Engineer: The binder covers a mostly helical surface, with adjoining loops and strands, on a Bradyrhizobium protein containing a PadR transcription regulator N-terminal domain.

The target is: MPEPRLTSQGMRVLNAFIEAGHVELSGADISERTGMLSGTLYPILIRFREAGWLKDRWEDDSPIELGRPKKRFYRLTPSGQRAFERGQEKAMSGAIAWAR

The starting antibody Fv, numbered sequentially along each chain, is: VH: DVQLQESGPSLVKPSQTLSLTCSVTGDSITRSYWSWIRKFPGNRLEYMGFVSFSGVTNYNPSLKSRISITRDTSKNQYYLDLNSVTTEDTATYYCANTIRHYWGQGTLVTVSA VL: DIVLTQSPATLSVTPGNSVSLSCRASQSIEKEIHWYQQKSHESPRLLIKYDTERLSGIPSRFSGSGSGTDFTLSINSVETEDFGMYFCQQNFLYPLTFGGGTKLEIK

Folding the sequences together gives this model.
């Protein structure tokens, strides 16, 4: 199965994890870091999870202990890190275009 | 091929700022992530932090606000500044790219009165 | 910080024999461990990344295994050029951390 195409928006999503130091990020955290709205962001997160570039989990704590619904967290995988590096090598017009 | 080379003073007095340069050839620092790592006497390695291709930094909390990693893309160089050094900062300092797996040769910096 | 504990600190071996070097993490790091060799007066040399991926040019006598918290570097039929220091490094969370090292020396 072919890998998803890496757009400038996809590169910004992957970069957010590396700059954060590989911590898990919720969809809201990624939205804040990238400036992407949910309608743009979540299709990317779905494609990257399916490609194995991100993996996800739900919070372990119950909604009662949290005082709110459980969040879905995402984490960058080794495959996702390698995909980011390949994308940087392919970006002939420079990193500035995707870094926005 | 890619080479990283550290340069700077080998002797620094306590309370001063340790300043090192990493010169990168064969690759551009406008890509990837660029790190400093040090090895203490007794073979303990410590990851100090990185500067990204876009200038974003991530520092080891153990260095608190003493550390600064900067870059000059026109020279293809990045830098380490470590403030307020003590004899405990005596180490061999390496510039490195831990994503593409490049290491410099290392430079011994001694902090001594 | 994620602590990596390497054992033994020193391993004496006769060339031709096989050895295993241990690295234990203070929390699960899945398979995000790298193994380095460092000889005297040299920079660290990456041997294996992500637990099992041997870098180009690394002899097949080097192999990695493990998952979660317990990891092993195996060297089958140790050769004289293999003596030196070996470090594990976790790539799971920043700051990246290293084990204290295992010195491999001739018996």

How do they meet?

Analyst: Every structure and effect here is computed rather than measured. VH covers target Asn15, Ile18 and Glu19 and reaches Glu85 and Glu89. VL lies along the target's Gly21–Val23 loop and faces Lys55, Arg75, Pro78 and Arg82. Residues without a VH or VL label belong to the target.

Engineer: Characterise the binding outcome of VL Phe92Met.

Analyst: Predicted binding is impaired. VL Phe92, in CDR-L3, rests against Arg75 and hydrogen-bonds to it through the backbone. Methionine keeps the packing but loses the bond, perhaps because a flexible chain positions the loop less well than a ring. The starting sequence remains the working design.

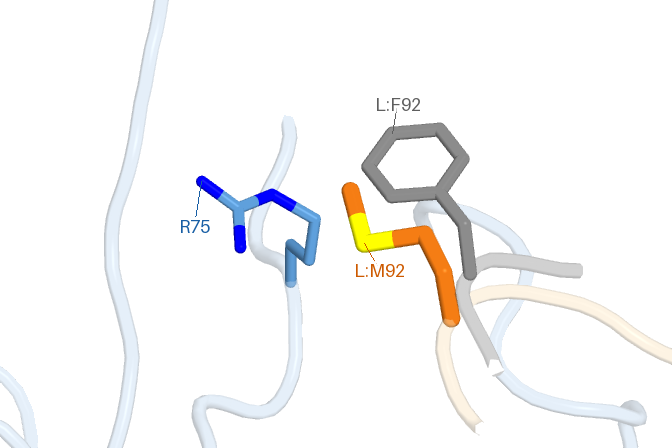
VL Phe92Met beside Arg75, with the old side chain gray, the new one orange and target residues blue. Throughout, dashed lines are the polar contacts of just the one model drawn; the text follows the consensus of the predictions, so the two can differ.

Engineer: Would VL Glu30Tyr lose grip on the target?

Analyst: Yes, its modelled grip loosens sharply. VL Glu30, in CDR-L1, forms a salt bridge with Lys55, which neutral tyrosine cannot replace. The mutant has no reliable placement, suggesting that this basic patch wants an acid.

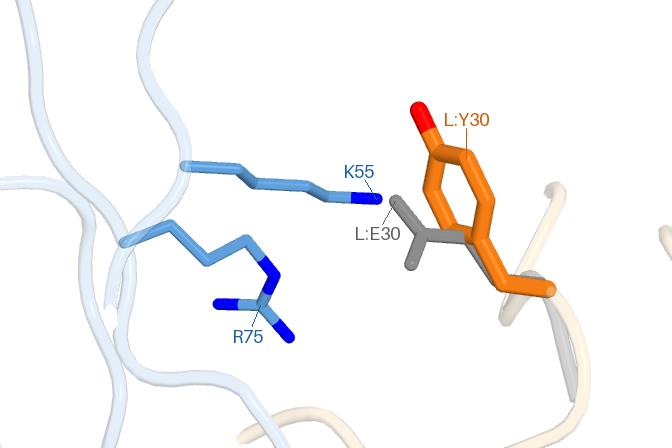
VL Glu30Tyr overlaid on the working design's pose, with Lys55 and Arg75.

Engineer: Does VH His101Tyr retain less affinity than the working design?

Analyst: No, it is predicted to hold more, and it becomes the working design. Neither residue at this CDR-H3 position touches the target consistently, so the effect may be indirect. Next door, VH Ile99 gains contact with Gln81 and VH Arg100 adds a salt bridge to Glu85.

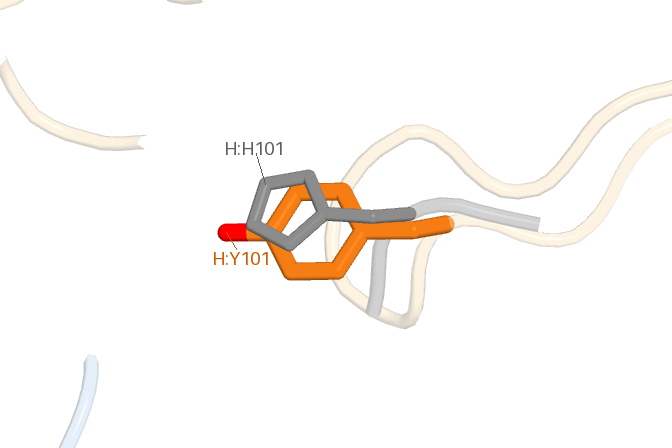
VH His101Tyr, with no target residue close enough to draw.

Engineer: What would you expect from VH Tyr33Phe?

Analyst: Expect weaker binding. VH Tyr33, in CDR-H1, hydrogen-bonds to Asn15 and lies against Ile18 and Phe84. Phenylalanine keeps Ile18, trades Phe84 for Gln81 and loses the bond, so the hydroxyl probably helps seat the ring.

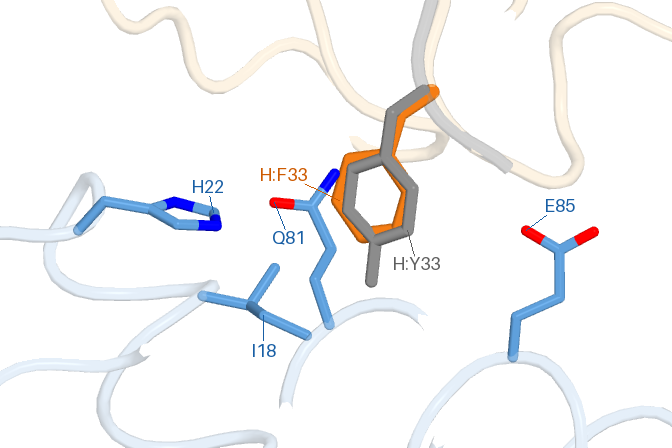
VH Tyr33Phe in the mutant's pose, with Ile18, His22, Gln81 and Glu85.

Engineer: How does VH Arg100Thr come out?

Analyst: Predicted binding is severely impaired. VH Arg100 pairs with both Glu85 and Glu89. Threonine has neither the reach nor the charge for that, which may explain why no dependable complex emerges.

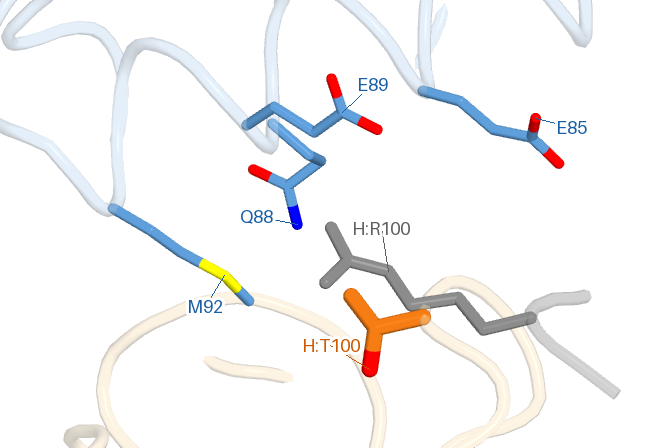
VH Arg100Thr with Glu85, Gln88, Glu89 and Met92.

Engineer: Would VH Ser32Asp loosen the hold?

Analyst: Yes, greatly, according to the prediction. The backbone of VH Ser32, in CDR-H1, hydrogen-bonds to Gln88, whereas the mutant's position is uncertain. A negative charge near Glu85 is a plausible cause.

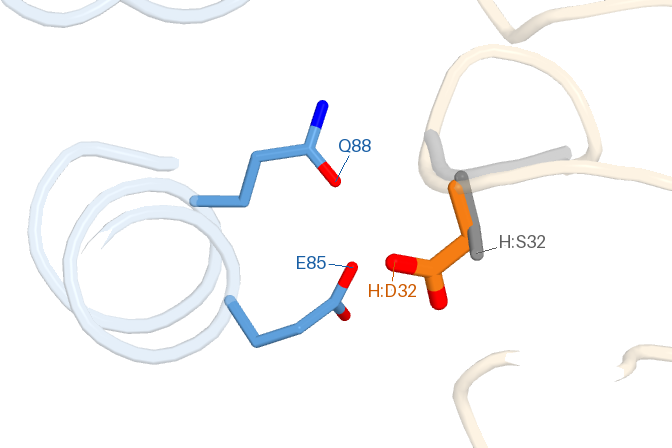
VH Ser32Asp overlaid on the working design's pose, with Glu85 and Gln88.

Engineer: Does VH Phe53Leu give up affinity?

Analyst: No, computed affinity is about the same. VH Phe53, in CDR-H2, touches Asn15, Phe84 and Trp98, while leucine keeps only Trp98. New hydrogen bonds from VH Tyr33 to the target backbone may compensate. The working design keeps phenylalanine.

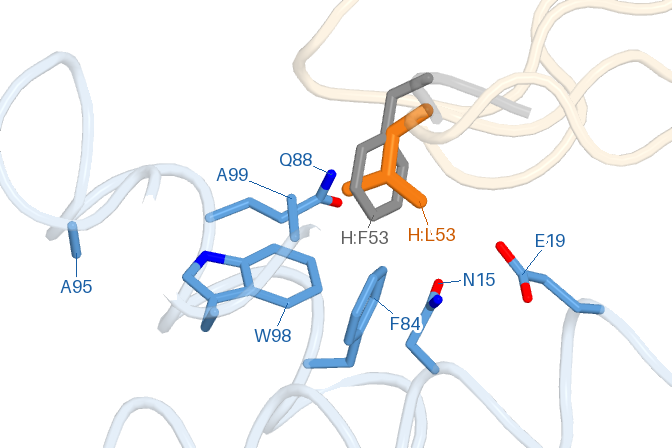
VH Phe53Leu with nearby residues including Asn15, Phe84 and Trp98.

Engineer: What should I expect from VH Ile99Gln?

Analyst: Expect much weaker binding. VH Ile99, in CDR-H3, nestles against Gln81 and Glu85, and glutamine yields no convincing arrangement. Although those neighbours are polar, their carbon stretches may prefer a compact hydrophobic partner.

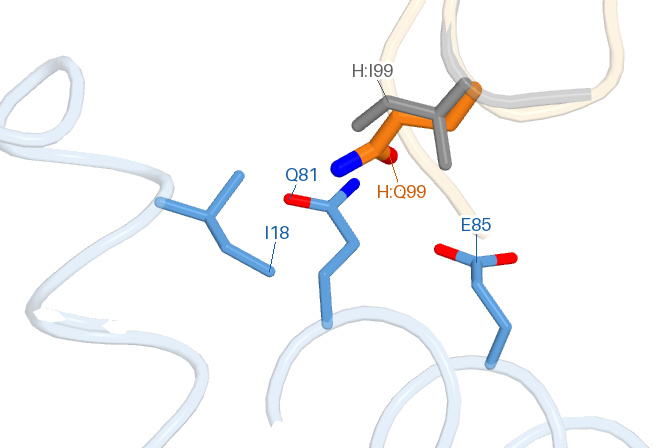
VH Ile99Gln overlaid on the working design's pose, with Ile18, Gln81 and Glu85.

Engineer: Characterise VH Tyr33Trp.

Analyst: Modelled binding is heavily impaired, and the docking becomes unreliable. Tryptophan lacks tyrosine's hydroxyl for Asn15, as phenylalanine does, and its larger ring probably also crowds Ile18 and Phe84.

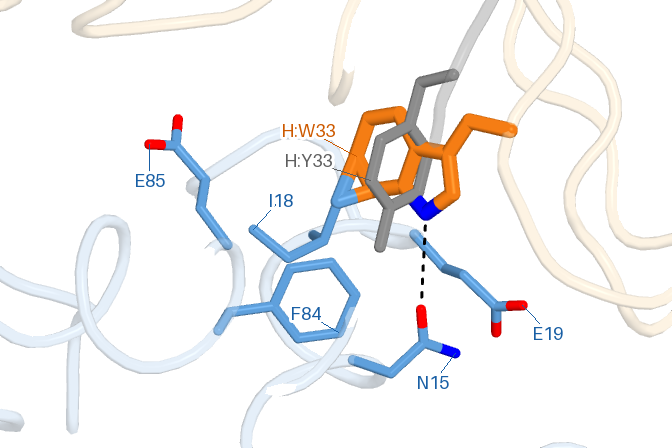
VH Tyr33Trp with Asn15, Ile18, Glu19, Phe84 and Glu85.

Engineer: Would VL Glu32Phe lose grip?

Analyst: No, its predicted grip stays about the same. VL Glu32, in CDR-L1, forms a salt bridge with Arg75 and touches Pro78. Phenylalanine gives up the bridge but spreads over Thr77, Pro78 and Gln81, so the charge looks dispensable. The substitution is not carried forward.

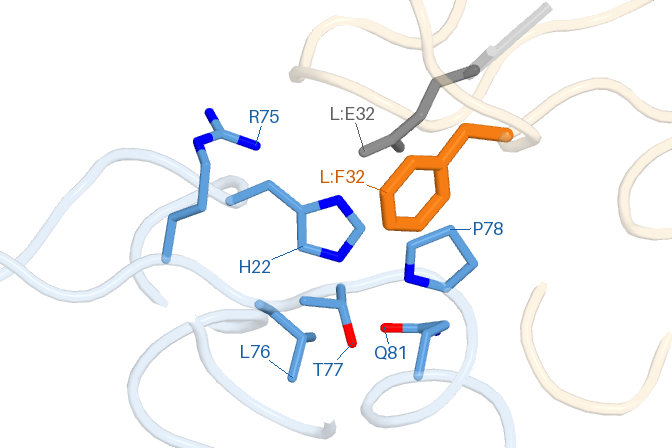
VL Glu32Phe with nearby residues including Arg75, Thr77, Pro78 and Gln81.

Engineer: Does VH Ser52Arg retain less affinity?

Analyst: Yes, far less is predicted. VH Ser52, in CDR-H2, sits against Glu19 and hydrogen-bonds to it. Arginine complements that charge, yet the mutant finds no trustworthy fit. The space probably suits only a small side chain.

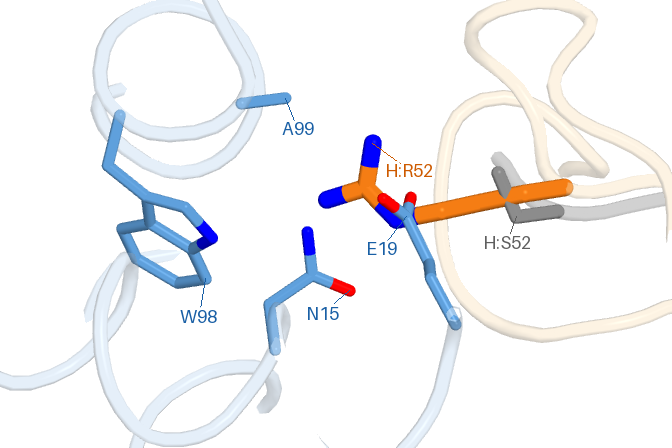
VH Ser52Arg overlaid on the working design's pose, with Asn15, Glu19, Trp98 and Ala99.

Engineer: What would you expect from VL Phe92Gln?

Analyst: Expect much weaker binding. The packing and backbone bond to Arg75 both vanish, and the binder sits differently, with glutamine only grazing Lys55, Thr77 and Pro78. Taken with methionine, this suggests that a ring suits Arg75 best and a polar chain least.

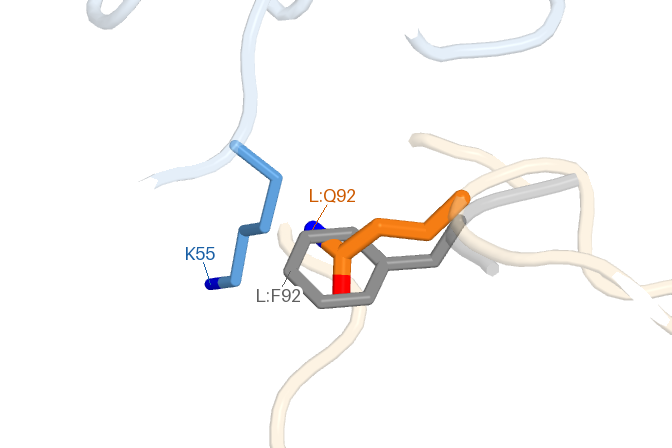
VL Phe92Gln in the mutant's pose, with Lys55.

Engineer: Characterise the outcome of VL Tyr50Asp.

Analyst: Computed binding is badly impaired. VL Tyr50, in CDR-L2, leans on Pro78, while the aspartate mutant cannot be placed with confidence. Even with Arg82 nearby, a short acid seems a poor replacement for a broad ring against proline.

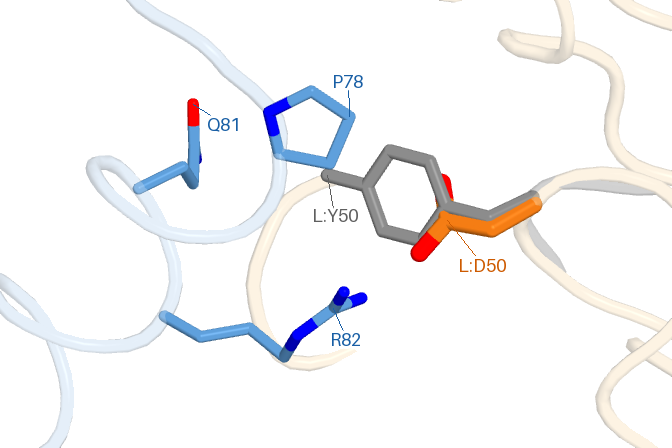
VL Tyr50Asp overlaid on the working design's pose, with Pro78, Gln81 and Arg82.

Engineer: Would VL Glu32Ala lose grip?

Analyst: No, its modelled grip tightens, and this mutant becomes the working design. Alanine drops the Arg75 bridge, as phenylalanine does, and keeps Pro78. Across the interface, VH Asp27 reaches Met92 and VH Tyr33 bonds to the Asn15 backbone, though some other contacts go. The smaller side chain may let the whole Fv settle better.

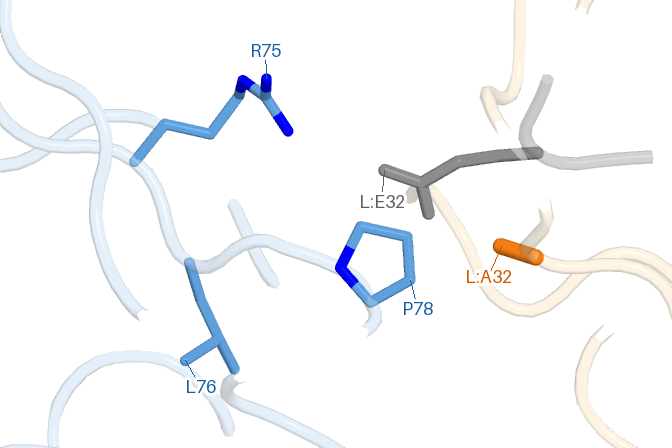
VL Glu32Ala with Arg75, Leu76 and Pro78.

Engineer: Does VL Lys31Asp retain less affinity?

Analyst: No, predicted affinity is about level. VL Lys31, in CDR-L1, only brushes Pro78, whereas aspartate forms a salt bridge with Arg82. An exposed ion pair may add little over hydration by water. Lysine stays.

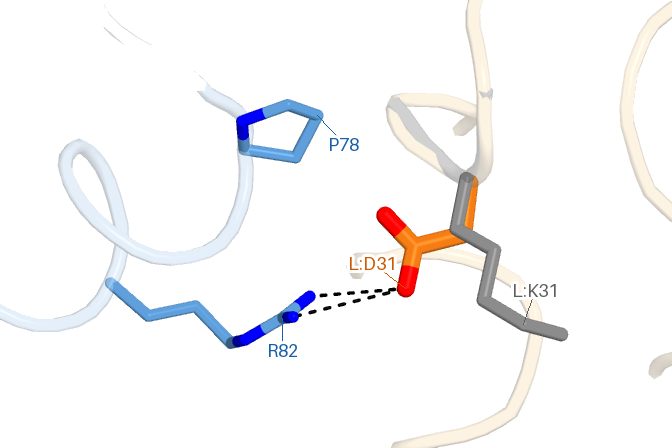
VL Lys31Asp with Pro78 and Arg82.

Engineer: What would you expect from VH Phe53Ile?

Analyst: Expect roughly unchanged binding. Isoleucine loses the ring's contacts with Asn15 and Ala99 but, like leucine, keeps Trp98. A hydrophobic side chain there appears sufficient. Phenylalanine stays.

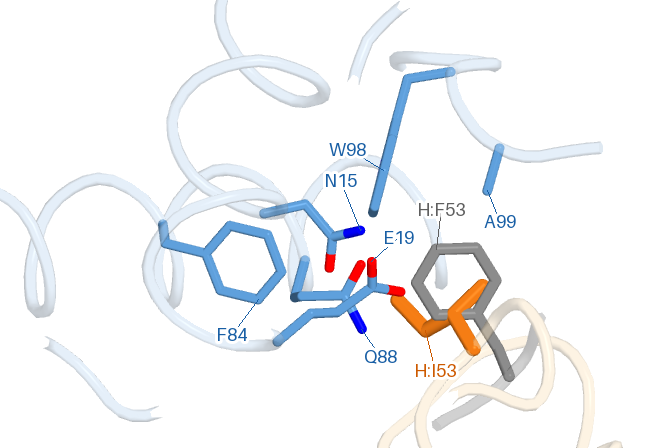
VH Phe53Ile with nearby residues including Asn15, Trp98 and Ala99.

Engineer: Characterise VL Leu55Met.

Analyst: Predicted binding is essentially unchanged. Neither side chain at this CDR-L2 position makes lasting contact with the target, and the working design keeps leucine.

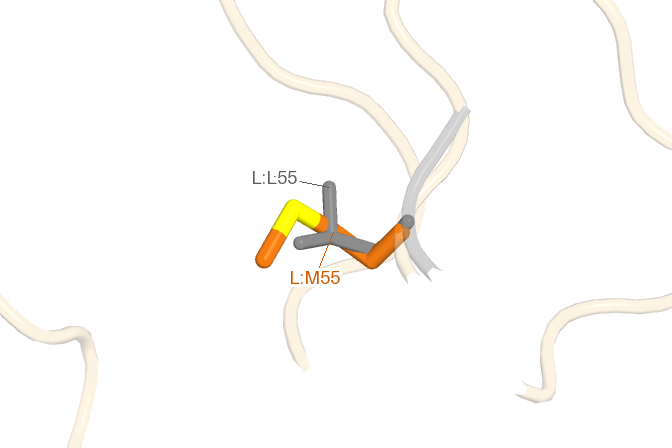
VL Leu55Met, with no target residue close enough to draw.

Engineer: Which design is best overall?

Analyst: The one carrying VH His101Tyr and VL Glu32Ala, whose predicted binding is far better than the start's, with a confidently modelled interface.

Its sequence is: VH: DVQLQESGPSLVKPSQTLSLTCSVTGDSITRSYWSWIRKFPGNRLEYMGFVSFSGVTNYNPSLKSRISITRDTSKNQYYLDLNSVTTEDTATYYCANTIRYYWGQGTLVTVSA VL: DIVLTQSPATLSVTPGNSVSLSCRASQSIEKAIHWYQQKSHESPRLLIKYDTERLSGIPSRFSGSGSGTDFTLSINSVETEDFGMYFCQQNFLYPLTFGGGTKLEIK

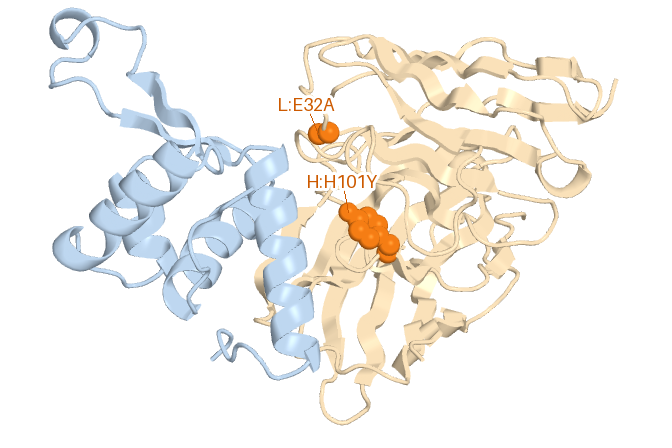
The final complex, with the target pale blue, the binder pale orange and side chains that differ from the start as orange spheres.

Engineer: What does this target want from a binder?

Analyst: Around Asn15, Ile18 and Glu19, the predictions favor tyrosine at VH 33, supplying both ring and hydroxyl, and a small hydrogen-bonding residue at VH 52. Along the helix bearing Glu85 and Gln88, they favor serine at VH 32, a hydrophobic side chain at VH 99 and tyrosine at VH 101, which bonds to Glu85 in the final model. They also favor arginine over threonine at VH 100, although its salt bridges are absent from that model.

Around Lys55, Arg75 and Pro78, they favor an acid at VL 30, alanine at VL 32 and aromatic rings at VL 50 and VL 92. VH 53 tolerates all the hydrophobic residues tried against Trp98, and VL 31 and VL 55 accept their substitutions too.

They argue against extra bulk at VH 33 or VH 52, an acid at VH 32, and polar replacements for the packing residues at VH 99, VL 50 and VL 92. A chance to pair charges is not enough on its own, since the predicted gains come from substitutions that form no salt bridge themselves.